# A nanobody interface on a PadR-family domain

One glutamate stood out on the target: its backbone paired with the starting nanobody, while its side chain lay near both a lysine and another glutamate. The target was the PadR N-terminal domain-containing transcription regulator of Bacteroidetes bacterium CG12_big_fil_rev_8_21_14_0_65_60_17. Binding was never measured; all structures and outcomes here are computed predictions.

Target sequence: MSTKSLTGASITAVILSILQNGDSYGYDIISQVRERSGSQIEWKAGSLYPVMHRMQTNGWIEDYWLEPEGERRRRYYRITEKGRTALAQERQKWMMFHNILVGLWGDTGPVPEAS

Starting nanobody (VHH, 117 residues): QVQLQESGGGLVQPGGSLRLSCAASGSIVRINMVGWYRQAPGKQREPVAISFRNGKRAYAEPVKGRFTISRDNAQNKVYLQMNSLKPEDTAVYYCWLHDGETLRDSWGQGTQVTVSS

A model of the two together, with the target as the first chain:
């Protein structure tokens, strides 16, 4: 994970993408990121919830309470229409950078496949 | 695009039971979330029960232990079994789903549940 240029925006885009596929709660979000990164990214609750709070303040997500079977109640989050708009804009930026990088890597010759 | 139609509402005495049914016009097997919301007079619509694609089910605190959500993927139906009904359960109950492909919600027209002595 990049140190500074991607931290906040990358985290926000990941969270919104997860929630776009379905409402979720903090531990589940952490678990999905860990699983999808092959355990390369392990978010902690102390790092996640401040981001979630800022996203709520921006109106990108909202919360509600449910009790999963056999579990204590959990705060579920869902993406709002503002959140979908923000994600679409961020996705366009990421796709643009991806296309630029792929093009440049091809111009400099063969690049080893990702390890 | 998926259309939802609720049925099974009605008038019931406190402590009674009802089973709500929701028929979907298309396949629900790949739908990420299906569930039930309710809206009492003068209140905001609130979630009651949600069934997630991974098989997990979650309930609002006031109904946990009394209500059970289930799916019938073969018939494209979602059910809400409501037991031990209380006057505060009186509301219009809406079937709802979130379509992971279109990323949009679909809502039924609602069915009235009235719990009174």
């Amino acid at each position: 994970m990049s140190t500074k240029s991607l931290t906040g925006a990358s985290i926000t885009a990941v969270i919104l993408s997860i929630l776009q596929n379905g409402d979720s709660y903090g531990y589940d979000i952490i678990s999905q990121v860990r699983e999808r990164s092959g355990s390369q990214i392990e978010w902690k609750a102390g790092s996640l919830y401040p981001v979630m709070h800022r996203m709520q303040t921006n109106g990108w997500i909202e919360d509600y309470w449910l009790e999963p079977e056999g579990e204590r109640r959990r705060r579920y989050y869902r993406i709002t229409e503002k959140g979908r708009t923000a994600l679409a804009q961020e996705r366009q930026k990421w796709m643009m950078f991806h296309n630029i990088l792929v093009g440049l890597w091809g111009d400099t010759g063969p690049v080893p496949e990702a390890s | 695009q998926v259309q939802l139609q609720e049925s099974g509402g009605g008038l019931v005495q406190p402590g009674g039971s009802l089973r709500l049914s929701c028929a979907a016009s298309g396949s629900i097997v790949r739908i990420n979330m299906v569930g039930w919301y309710r809206q009492a007079p003068g209140k905001q619509r609130e979630p009651v029960a949600i069934s997630f694609r991974n098989g997990k089910r979650a309930y609002a605190e006031p109904v946990k232990g009394r209500f059970t959500i289930s799916r019938d993927n073969a018939q494209n139906k979602v059910y809400l079994q409501m037991n031990s009904l209380k006057p505060e359960d009186t509301a219009v109950y809406y079937c709802w789903l979130h379509d992971g492909e279109t990323l949009r919600d679909s809502w039924g027209q609602g069915t009235q549940v009235t719990v009174s002595s």

Residues are numbered sequentially along each chain, not by an antibody scheme. The glutamate, target Glu67, belonged to a strand that met the binder's CDR2 and framework. CDR1 and CDR3 faced a helix end at target Gln20 and Asn21 and the loop at Gly22 and Asp23. Each candidate was built on and compared with the baseline, the best design up to that point.

## CDR1 and CDR3 at the helix end

For Asn32Gln in CDR1, the prediction was a gain in affinity. Binder Asn32 had hydrogen-bonded to the backbone of target Asn21, whereas the longer glutamine only brushed Asn21 and Gly22. The contacts did not explain the gain. Gln32 entered the baseline.

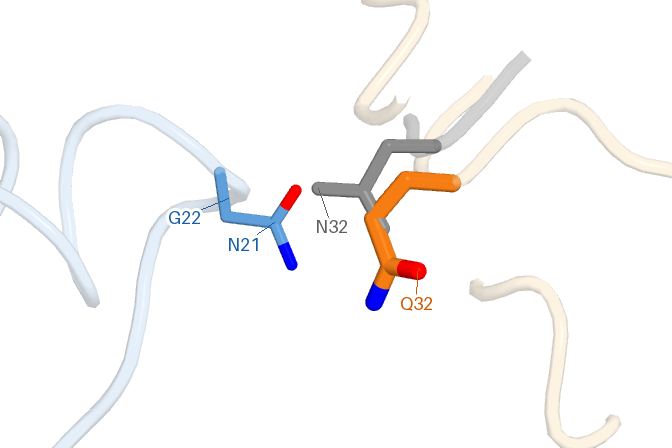
Asn32Gln near target Asn21 and Gly22, with the old side chain in gray, the new one in orange and target residues in blue. These views use one predicted model apiece and draw its polar contacts as dashes; a bond that most other predictions lack is treated as absent in the text.

With Leu103Ile in CDR3, the binder was expected to bind less tightly. Leucine had rested against target Gln20, but the isoleucine candidate could not be placed reliably. Branching next to the backbone may have restricted the loop.

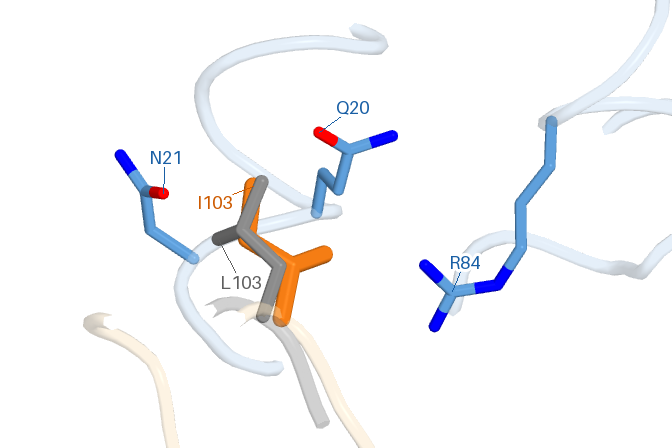
Leu103Ile with target Gln20, Asn21 and Arg84.

The candidate carrying Gly100Ser in CDR3 was predicted to underperform the baseline by a wide margin. Glycine had only grazed target Asn21, and with serine the binding arrangement became uncertain. So light a contact offered little explanation.

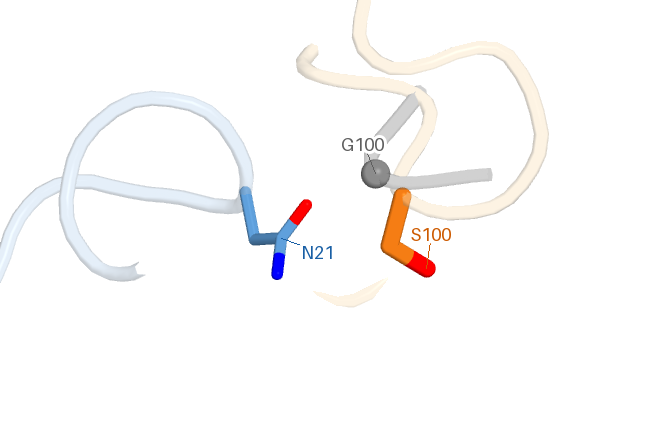
Gly100Ser beside target Asn21.

Incorporating His98Glu in CDR3 sharply reduced predicted affinity and left no dependable model of the complex. Histidine had hydrogen-bonded to the backbone of target Gln20 and Asn21. Helix ends of this kind expose carbonyl oxygens, so a carboxylate, which cannot donate hydrogen bonds, was plausibly a poor partner.

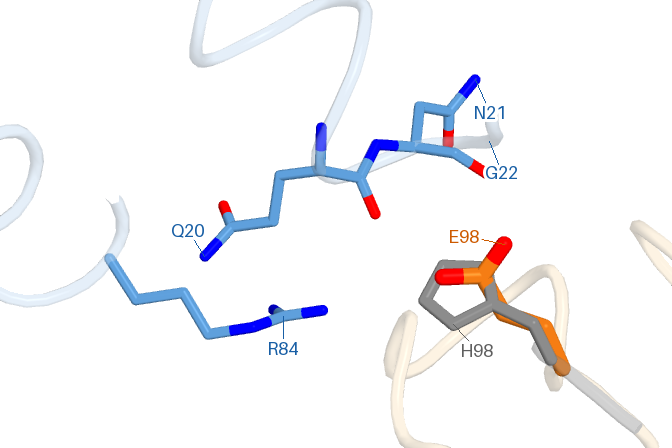
His98Glu laid onto the earlier design's pose, with target Gln20, Asn21, Gly22 and Arg84.

## The strand edge and the Asp23 loop

The forecast for Tyr59Arg in CDR2 was a large loss of affinity. Binder Tyr59 had formed a main-chain hydrogen bond with target Glu67 and lain against Glu69. The arginine candidate had no trustworthy placement, although its charge complemented these acids. A flat ring may have mattered more here than charge.

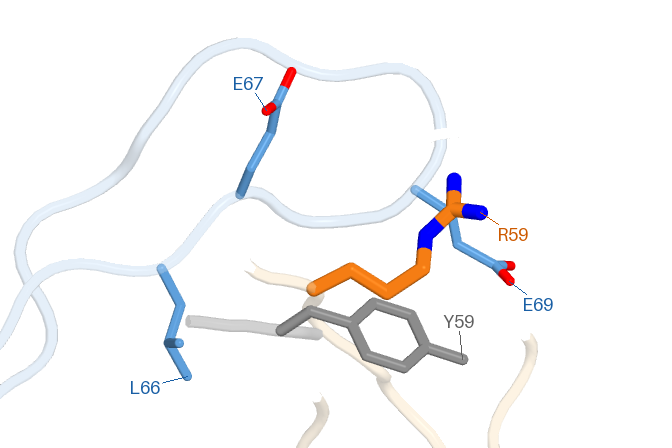
Tyr59Arg with target Leu66, Glu67 and Glu69.

With Met33Gln in CDR1, the binder was expected to bind much more tightly. Glutamine kept methionine's packing against target Gly22 and Asp23 and added a hydrogen bond to the Asp23 backbone. An amide of similar length probably suited this polar loop better than a thioether. Gln33 joined Gln32 in the baseline.

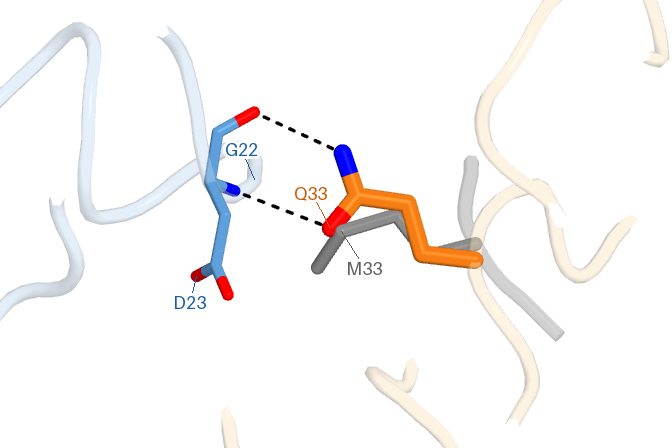
Met33Gln against target Gly22 and Asp23.

## The Arg84 helix and the acidic edge

The candidate carrying Leu103Gly + Arg104Pro in CDR3 fell far below the baseline in predicted binding. Binder Leu103 had packed against target Gln20 and Asn21, with its backbone hydrogen-bonded to Arg84; glycine merely skimmed Arg84. Proline removed the like-charge pairing of binder Arg104 with Arg84 but made only faint contact with target Glu81. This candidate could not separate the two replacements.

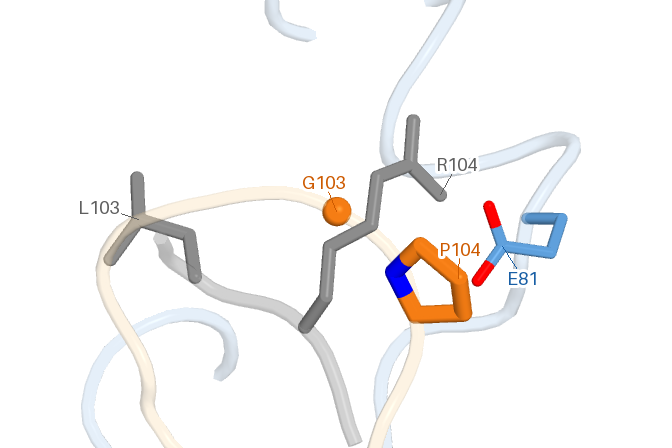
Leu103Gly + Arg104Pro near target Glu81, with the old binder laid onto the new pose.

Incorporating Leu103Phe reduced predicted affinity. Phenylalanine retained both the packing on target Gln20 and Asn21 and the backbone hydrogen bond to Arg84. The contacts gave no reason for the loss, though the added bulk evidently brought no advantage.

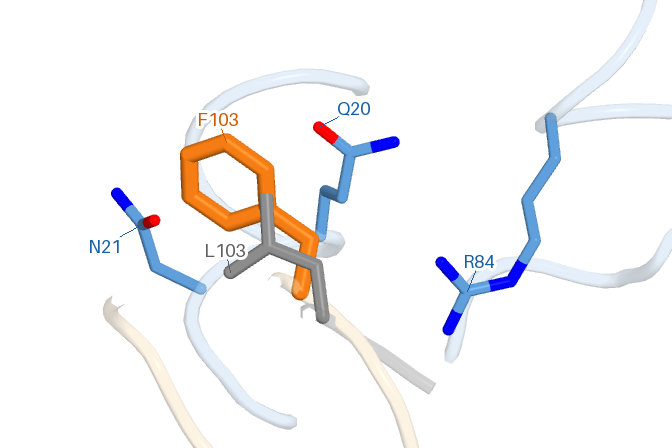
Leu103Phe with target Gln20, Asn21 and Arg84.

For Tyr59Met, the model indicated a loss of affinity. The main-chain bond to target Glu67 survived, but packing on Glu69 disappeared, as did a hydrogen bond from binder Lys64 to the backbone of target Glu71. Together with the arginine result, this suggested that the ring supported the Glu69 loop better than a flexible chain did.

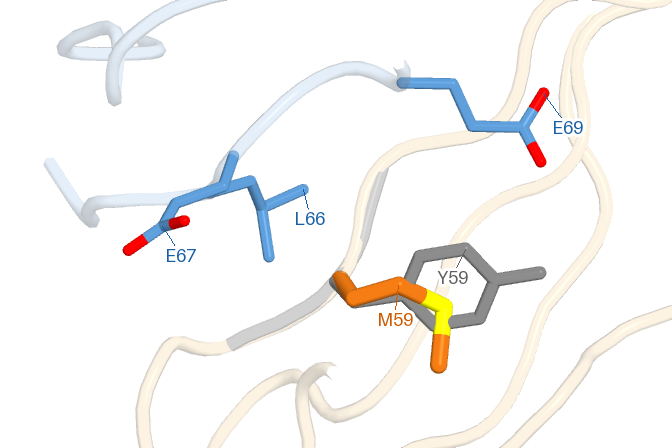
Tyr59Met with target Leu66, Glu67 and Glu69.

With Gly100Ser, now on the Gln33 baseline, the binder was expected to bind about as tightly as before. Neither residue made lasting contact with the target, though binder His98 gained packing on target Gly22. The earlier penalty thus appeared to depend on the surrounding sequence. Gly100 was retained.

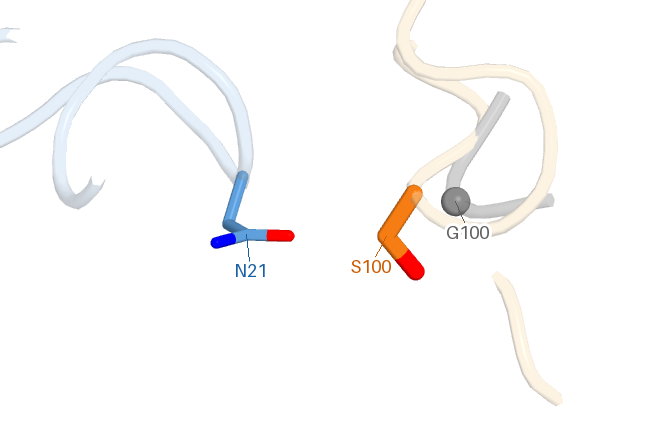
Gly100Ser near target Asn21.

The candidate carrying Arg57Lys in CDR2 roughly matched the baseline in predicted binding. Lysine kept the main-chain hydrogen bond and packing with target Glu69 but lacked arginine's salt bridge to it, which suggested that the bridge contributed little. The baseline was unchanged.

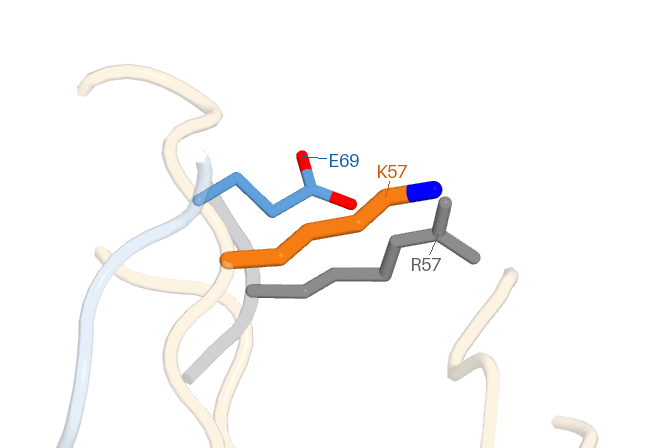
Arg57Lys beside target Glu69.

Incorporating His98Arg + Arg104Pro lowered predicted affinity. Binder Arg98 exchanged histidine's bond to the target Gln20 backbone for one to the Leu19 backbone, packed on Asn21 and Gly22, and formed a salt bridge with Asp23. It also approached the like-charged target Arg84, while Pro104 only brushed Glu81 and Arg84. Elsewhere, binder Gln32 gained packing on Asn21 and binder Asp105 paired with Arg84, but Leu103 left Gln20. The new contacts did not add up to an improvement, and either replacement could have been responsible.

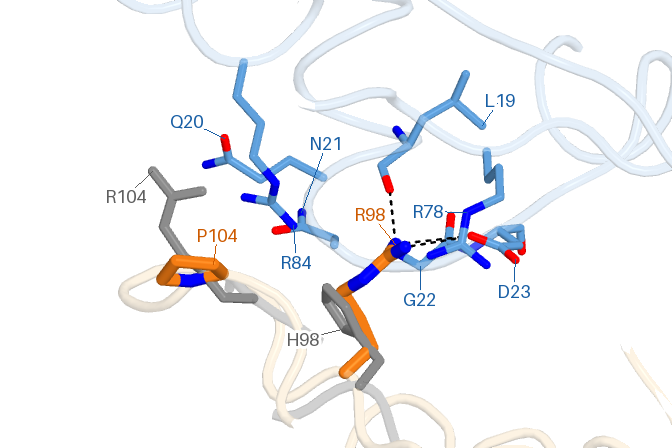
His98Arg + Arg104Pro with target Leu19, Gln20, Asn21, Gly22, Asp23, Arg78 and Arg84.

The forecast for Phe52Tyr + Tyr59Met in CDR2 was a steep loss of affinity, with no reliable arrangement of the complex. Binder Phe52 had packed on target Leu66 and Tyr76, and Tyr59 had lined Glu67 and Glu69. Tyr59Met alone had cost less, so the extra hydroxyl at position 52 probably added to the penalty, at least in this combination.

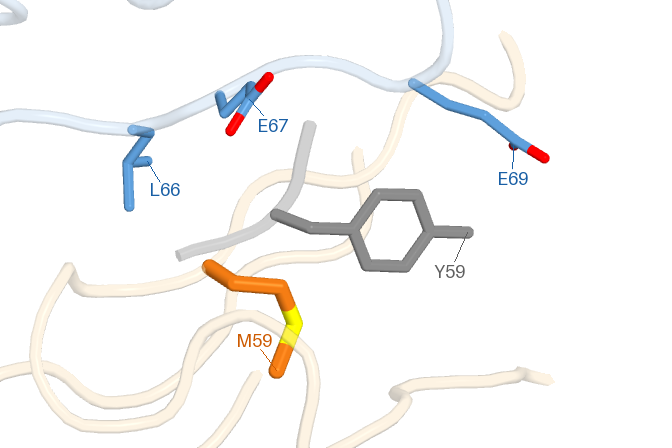
Tyr59Met, one replacement of the pair, with target Leu66, Glu67 and Glu69.

With Arg57Lys + Leu103Gly, the binder was expected to bind more tightly. Lys57 again kept its backbone bond and packing with target Glu69, without the salt bridge. Gly103 gave up leucine's packing and backbone bond, only grazing target Gln20, Ile79 and Arg84. However, binder Gln33 gained a hydrogen bond to Asp23, Phe52 packed on Asp23, and the Glu101 backbone bonded to Gln20, although binder Tyr37 lost its bond to target Arg78.

Because Arg57Lys alone had been neutral, the gain pointed to Gly103, at least alongside Lys57. Unlike isoleucine or phenylalanine, glycine may have given CDR3 room to resettle. This also cast suspicion on Pro104 in the earlier Leu103Gly + Arg104Pro candidate. Lys57 and Gly103 both entered the baseline.

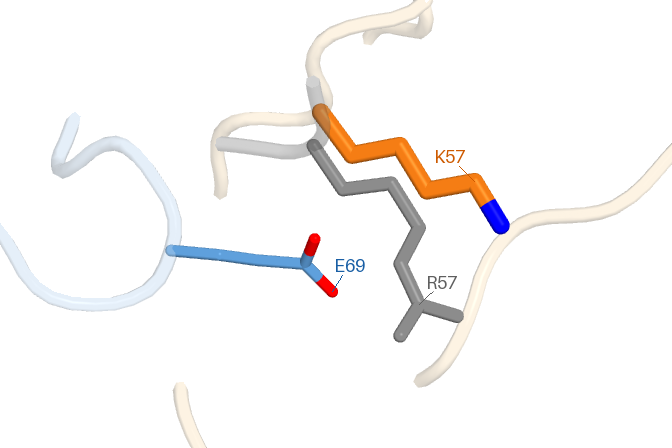
Arg57Lys, one replacement of the pair, beside target Glu69.

## The strand face and Arg78

The candidate carrying Ile50Asp + Ala58Gly in CDR2 was predicted to underperform the baseline severely, and its position on the target was unresolved. Binder Ile50 had covered target Tyr64 and Leu66, and Ala58 had fitted against Leu66 and Pro68. Placing a charge on this nonpolar patch and removing a methyl group were both plausible costs, but neither was tested alone.

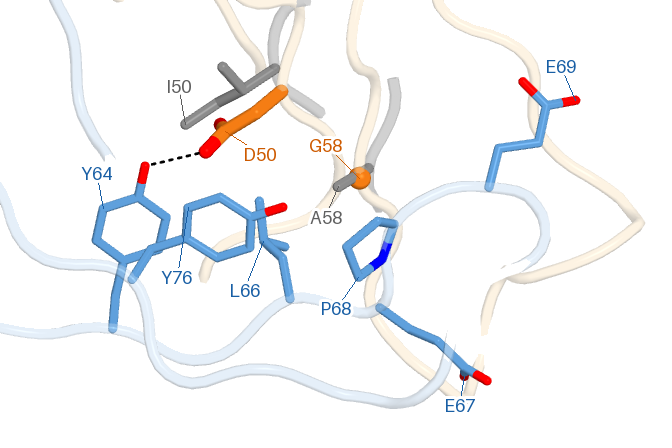
Ile50Asp + Ala58Gly with target Tyr64, Leu66, Glu67, Pro68, Glu69 and Tyr76.

Incorporating Trp96Asp in CDR3 raised predicted affinity. The bulky tryptophan had made only glancing contact with target Asp23 and Arg78, whereas aspartate formed a salt bridge with Arg78. Binder Tyr37 regained its hydrogen bond to that arginine, while Gln33 lost packing on target Gly22. Charge pairing with Arg78 was the likely benefit, and Asp96 was carried forward.

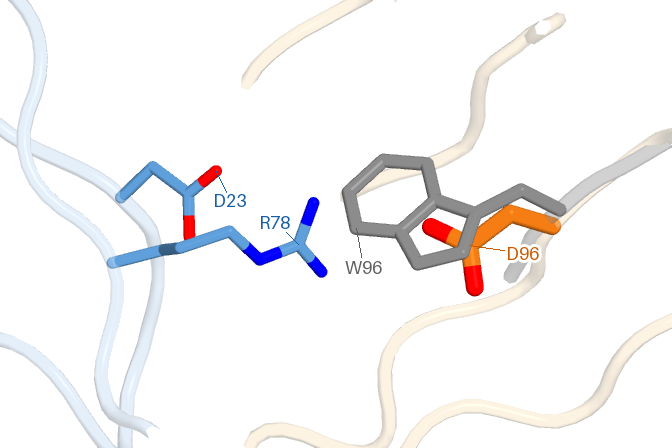
Trp96Asp with target Asp23 and Arg78.

For Ala58Pro + His98Gln, the prediction was a large loss of affinity, without a credible bound arrangement. Binder Ala58 had packed on target Leu66, Pro68 and Tyr76, and His98 had bonded to the Gln20 backbone. Proline may have distorted the segment paired with the target, and glutamine may have been a poor substitute for the ring; their separate effects were unknown.

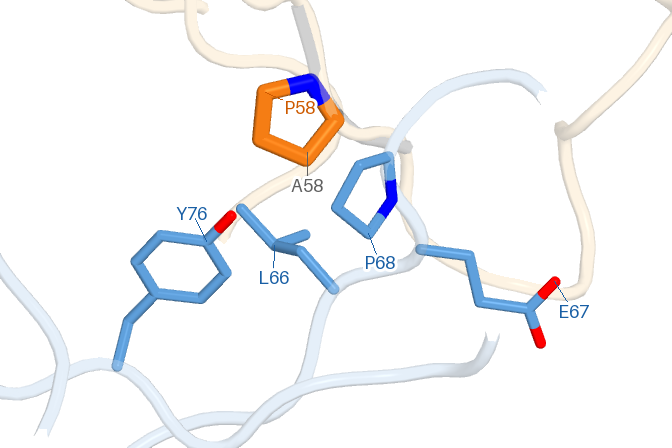
Ala58Pro, one replacement of the pair, with target Leu66, Glu67, Pro68 and Tyr76.

## The resulting interface

The best design carried Asn32Gln + Met33Gln + Arg57Lys + Trp96Asp + Leu103Gly. It was predicted to bind far better than the starting nanobody, through a confidently modelled interface.

Final sequence: QVQLQESGGGLVQPGGSLRLSCAASGSIVRIQQVGWYRQAPGKQREPVAISFRNGKKAYAEPVKGRFTISRDNAQNKVYLQMNSLKPEDTAVYYCDLHDGETGRDSWGQGTQVTVSS

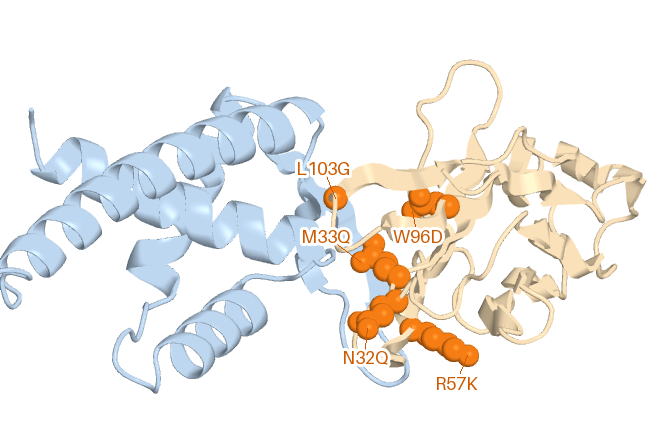
The whole final complex, with the target in pale blue, the binder in pale orange and side chains that differ from the start as orange spheres.

Along the target's acidic edge, the predictions favored backbone pairing from binder positions 57 and 59 to Glu69 and Glu67, with tyrosine at 59 and either lysine or arginine at 57. Binder Lys64 and Lys56 supplied salt bridges to target Glu67 and Glu71, though neither was varied. The neighboring patch of target Tyr64, Leu66, Pro68 and Tyr76 was covered by the nonpolar binder residues Pro47, Ile50, Phe52 and Ala58.

On the polar side, the predictions favored glutamine at binder position 33 to hydrogen-bond with target Asp23, histidine at 98 for the Gln20 backbone, and aspartate at 96 to join Tyr37 and Asp105 at target Arg78. Glutamine was preferred at 32, for unclear reasons, and glycine at 103 in the company of Lys57.

The predictions argued against flexible chains at binder position 59, an acid at 98, and isoleucine or phenylalanine at 103. Aspartate at 50, tyrosine at 52, glycine or proline at 58, arginine or glutamine at 98 and proline at 104 also appeared worth avoiding, although these were tested only in pairs.